# Fitting a minibinder to a staphylococcal acetyltransferase

A tryptophan stood out at this site, on a loop beside a strand carrying acidic side chains. It belonged to our target, a GNAT family acetyltransferase from Staphylococcus.

Target sequence: MDYRFERVTTEQVELLRRVSIETFEDAYREDDEDDQYFQDYIDSAFSYESLTREVTHSQSQFYLLVVEGRVAGYFKLNVGNAQTVDKGEDYAEIQRIYLYETYHGQHLGQLMFDKALKLAREADKTAIWLGVWPKNRQAIHFYKKQGMAKTGTLDFVMGGHVEEDDLMEMPIATDRLKQ

Our starting point was a helical minibinder of 71 residues: QSLPFDYPMRQDIYAAANILKNNPEFAGMSEDEALELVREKLIEMGYSEEFLDKMEPFIRETIRYFKEKAQ

Every structure and every effect on binding here was computed, not measured. Each trial mutated the baseline, meaning the best binder so far.

## Trial 1: F5P

The F5P variant was predicted to bind about as strongly as the baseline. In the binder's opening loop, phenylalanine had only grazed target Y28. Proline rested against that tryptophan, W133, while binder K54 lost contact with target S44. The changes may have offset each other, and the baseline stayed.

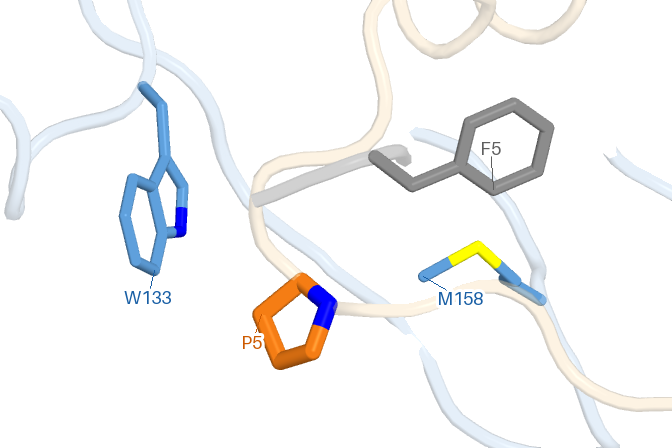
F5P near target W133 and M158, with the old binder laid onto the new pose, the old side chain gray, the new one orange and target residues blue. Dashes in these pictures mark polar contacts in a single prediction; some don't hold up in repeat predictions, and the text doesn't count them.

## Trial 2: R10D

On this prediction, R10D made binding far weaker. Look at what the arginine had done from helix 1: it lay against target W133 and F156 and formed salt bridges with E163 and D165. The variant could not be placed reliably, but a short, negative aspartate would probably sacrifice that packing and repel those acids.

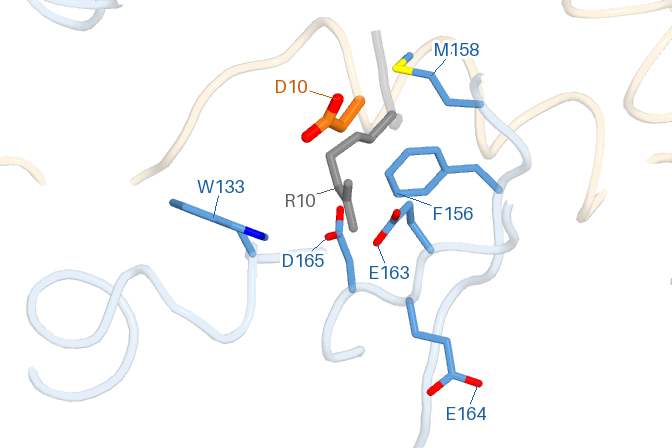
R10D with target W133, F156, E163 and D165.

## Trial 3: E61Q

As a result of E61Q, predicted affinity fell. This helix 4 glutamate had touched target V157 and G159 and hydrogen-bonded to the backbone of G159 and G160. Glutamine's placement was uncertain. Since the two are nearly the same size, I would infer that the glycine loop preferred a carboxylate, a stronger acceptor for backbone NH groups.

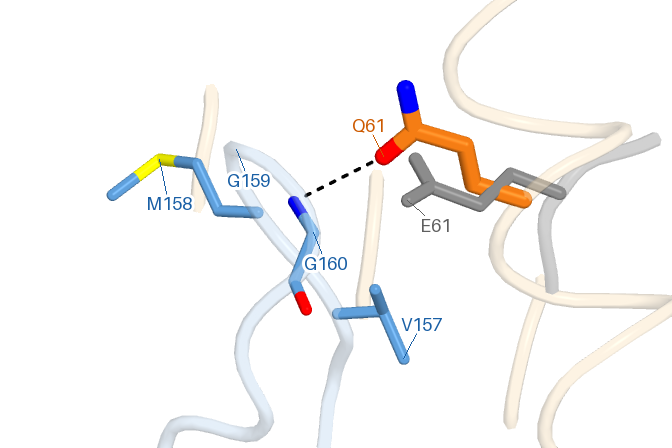
E61Q beside target V157, G159 and G160.

## Trial 4: R10F+E50M

The R10F+E50M variant was predicted to bind far less strongly than the baseline, and its pose was unclear. Phenylalanine might suit the target's aromatic rings but, like aspartate, could not pair with its acids. In helix 4, binder E50 had hydrogen-bonded to target S47, close to the like-charged E49. Losing arginine plausibly explained the drop, though methionine could have contributed.

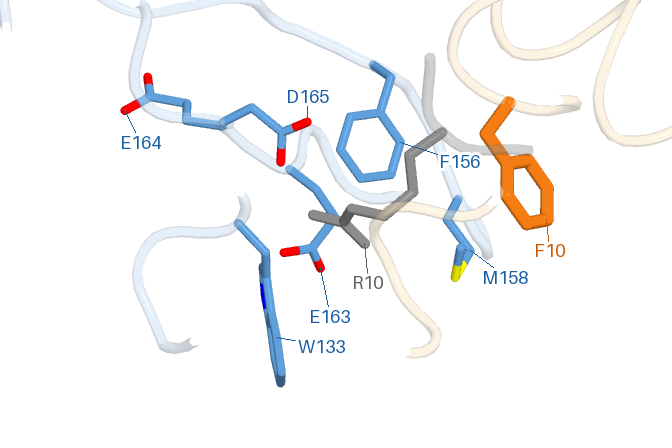
R10F with target W133, F156, E163 and D165.

## Trial 5: M45Y

M45Y, by the prediction, weakened binding. The helix 3 methionine had leaned on target T84. No dependable pose emerged for tyrosine, whose rigid ring may have fitted this polar target loop less well than a slender, flexible chain.

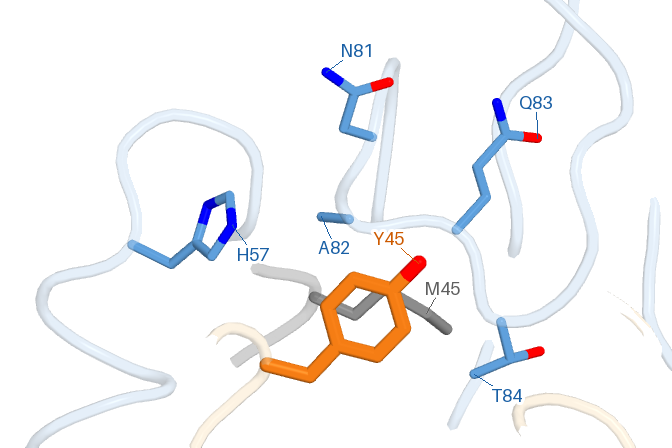
M45Y near target N81, Q83 and T84.

## Trial 6: Y14N+K21H

With Y14N+K21H, computed affinity roughly held. In helix 1, Y14 had covered target V85, L154, D155 and F156. Asparagine kept L154 and F156 and added a hydrogen bond to D165, perhaps compensating for the missing ring. Binder K21 had merely brushed target D155, and histidine found no lasting partner. Elsewhere, binder A17 reached target L154, while binder F58 left target Y37. The baseline was unchanged.

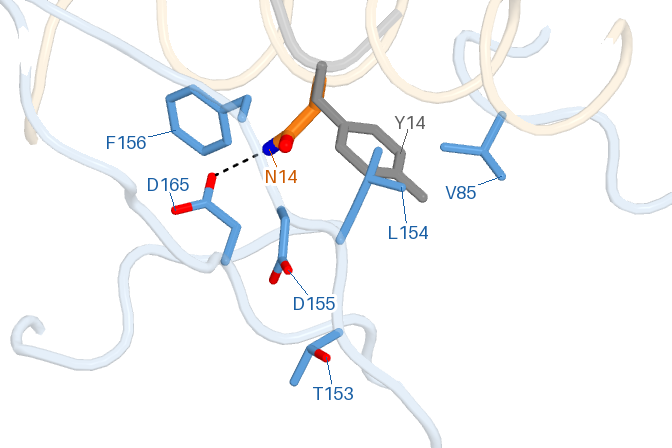
Y14N among target V85, L154, F156 and D165.

## Trial 7: D12N+E44R

The D12N+E44R variant was expected to bind less strongly than the baseline. Binder D12, in helix 1, had hydrogen-bonded to target Y41, and neutral asparagine might do so more weakly. Binder E44, in helix 3, had bonded to target H57 through its backbone, which arginine could in principle also do. Without a trustworthy pose, or either mutation alone, the cause remained open.

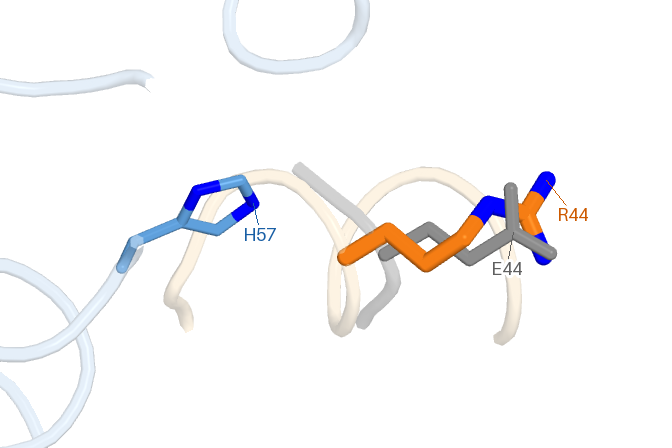
E44R near target H57, with the variant laid onto the earlier design's pose.

## Trial 8: G46D+E50R

On this prediction, G46D+E50R made binding weaker. The binder's loop glycine had skimmed target R53, E54 and H57. You might expect arginine at binder position 50 to welcome target E49, but it also replaced the hydrogen-bonding partner of target S47, and losing glycine may have strained the loop. The pose was too uncertain to say which mattered.

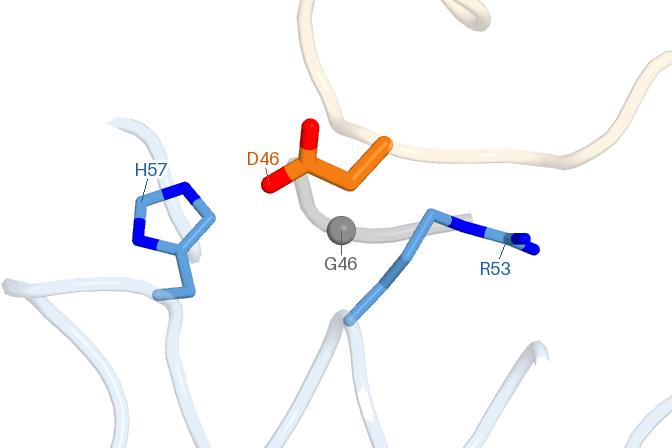
G46D beside target R53 and H57.

## Trial 9: P4S

Following P4S, predicted affinity dropped sharply and the pose became unreliable. This loop proline had made only glancing contact with target Y28 and W133, too little to explain the loss. Its rigidity may have organized the binder's approach to helix 1.

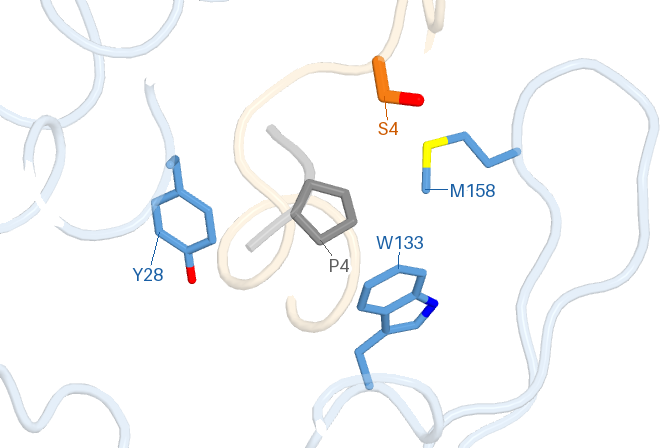
P4S near target Y28 and W133, with the variant laid onto the earlier design's pose.

## Trial 10: M9Q+Y14W

The M9Q+Y14W variant was modelled as binding less strongly than the baseline, with no settled pose. Binder M9, in helix 1, had lain against target Y41, where glutamine would offer a less hydrophobic surface. Binder position 14 had accepted the smaller asparagine, but tryptophan might have crowded the target strand around F156. Either could have been responsible.

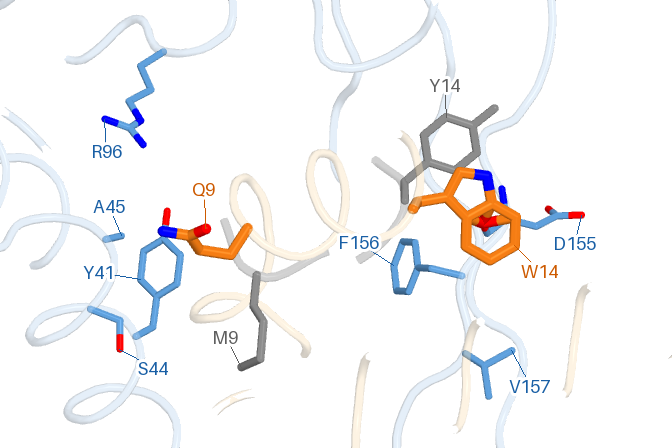
Y14W and M9Q with target Y41, D155 and F156.

## Trial 11: D6T+Y7G

D6T+Y7G, according to the prediction, weakened binding and left the placement in doubt. Binder D6, in the loop, had no persistent target contact, whereas Y7 began helix 1 against target Y28. Glycine removed that ring and favors helices poorly, a plausible cost that could not be separated from threonine's.

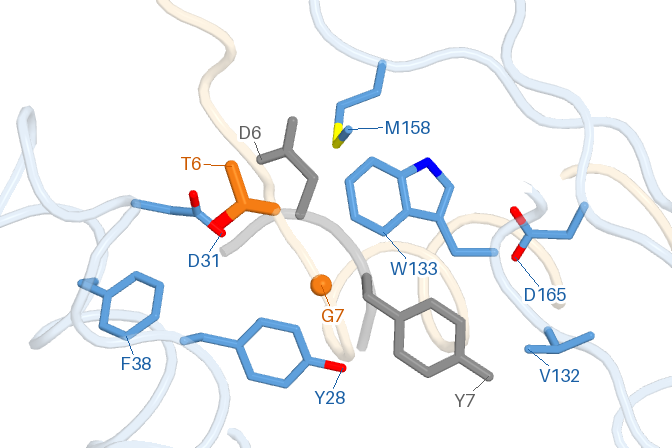
D6T and Y7G near target Y28, W133 and M158.

## Trial 12: D6P

As a result of D6P, computed affinity decreased, again without a convincing pose. Here no steady contact existed to lose. Aspartate often caps the start of a helix, so both replacements of binder D6 may have disturbed the binder's own shape.

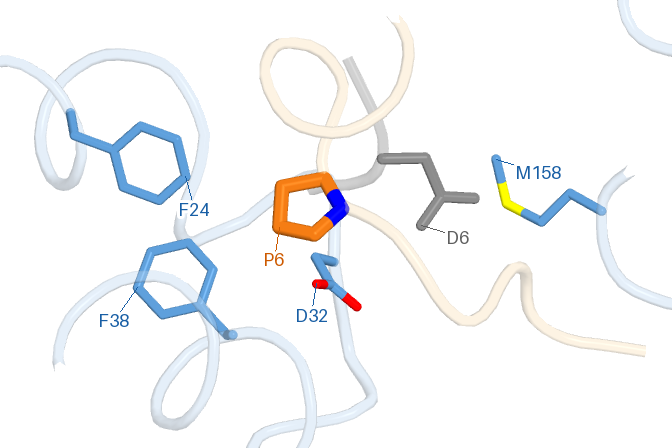
D6P with target F24, D32 and F38.

## Trial 13: M45K

The M45K variant was predicted to bind far more strongly than the baseline. Where methionine had simply touched target T84, lysine lay along N81, hydrogen-bonded to the backbone of N81 and Q83, and formed a salt bridge with D86. Binder N18 also gained a hydrogen bond to the target's D86 backbone. This loop apparently rewarded a flexible chain with a positive tip, which neither methionine nor tyrosine supplied. M45K entered the baseline.

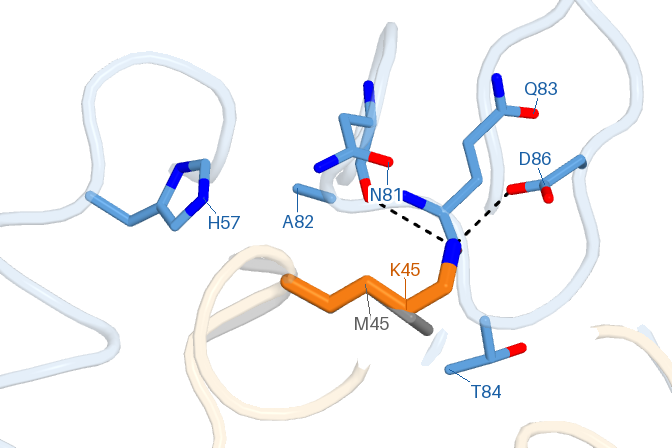
M45K with target N81, Q83, T84 and D86.

## Trial 14: Q11N+E50D

On this prediction, Q11N+E50D made binding far weaker. Each mutation shortened a side chain by one carbon. In helix 1, Q11 had rested on target Q95 and hydrogen-bonded to its backbone; asparagine scarcely reached Q95 or T84. Binder D50 lost the bond to target S47 yet remained near the negative E49. Binder R10 also lost its salt bridge to target E163. Reach seemed important, though neither shortening was tested alone.

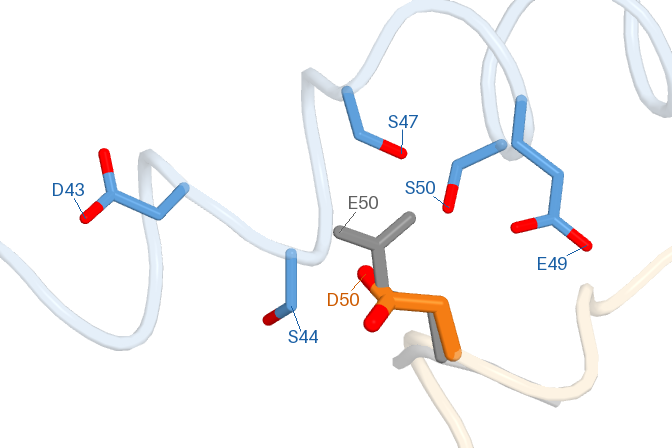
E50D near target S47, E49 and S50.

## Trial 15: N18D+E44S

With N18D+E44S, predicted affinity rose. In helix 1, aspartate preserved asparagine's contact with target V85 and its bond to the D86 backbone. Serine at binder position 44 kept the backbone bond to target H57 and added backbone and side-chain bonds to target N81.

Notice the costs: binder I13 left target M158, binder E61 stopped packing against target G159, and binder K45 lost its salt bridge to target D86. The new bonds may have outweighed these, but neither mutation could be credited alone. Both joined the baseline.

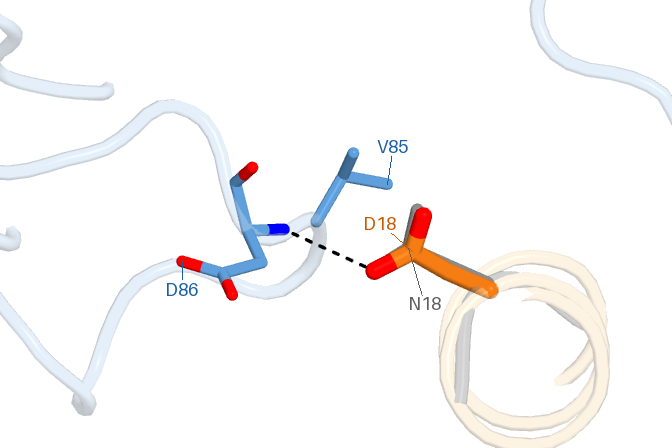
N18D beside target V85 and D86.

## Trial 16: F5V

The F5V variant was predicted to bind about as strongly as the baseline. Binder F5 by now had no stable target contact. Valine settled against target Y28, and binder L3 reached target I97, G109 and F142. As with proline, new contacts from this loop brought no clear benefit, and the mutation was not kept.

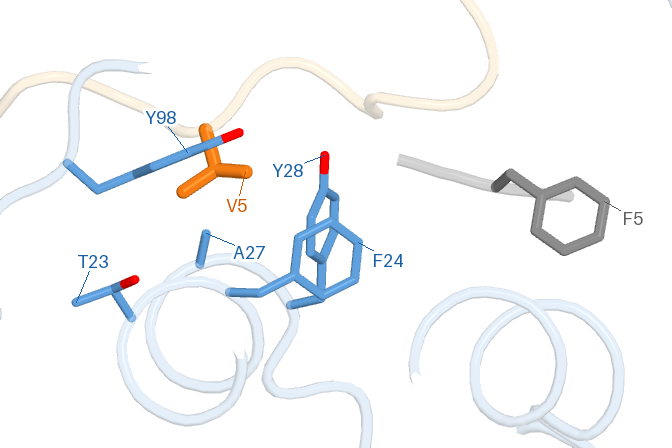
F5V near target F24, Y28 and Y98, with the old binder laid onto the new pose.

## What this target wanted

The best design carried N18D+E44S+M45K. Its modelled interface was confident, and its predicted binding far exceeded that of the starting design.

Final sequence: QSLPFDYPMRQDIYAAADILKNNPEFAGMSEDEALELVREKLISKGYSEEFLDKMEPFIRETIRYFKEKAQ

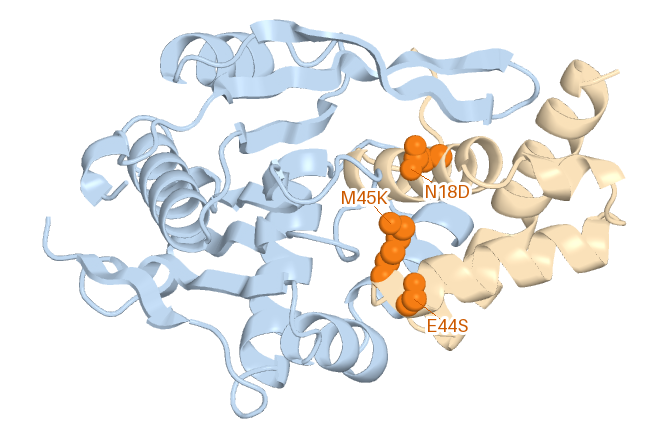
The whole final complex, with the target pale blue, the binder pale orange and the side chains changed from the start as orange spheres.

So what did the predictions favor? Above all, long, positive side chains at two binder positions: R10, against target W133 and F156 and paired with D165, and K45, bonding to the backbone of the target's N81 loop. They also favored a carboxylate at binder position 61, facing the target's glycine loop, and the combination of binder D18 and S44 near target D86 and N81.

Binder Y7, P8, M9 and F51 supplied packing around target F24, Y28 and Y41, while binder Q11, D12 and E50 supplied hydrogen bonds. Those tested were changed only in pairs, so their individual importance was less certain.

Binder position 5 was tolerant, and position 14 accepted asparagine alongside K21H. The predictions argued against replacing binder R10, neutralizing E61, putting tyrosine at 45 or shortening Q11 and E50 together. They also favored keeping binder P4 and D6, even though these hardly met the target.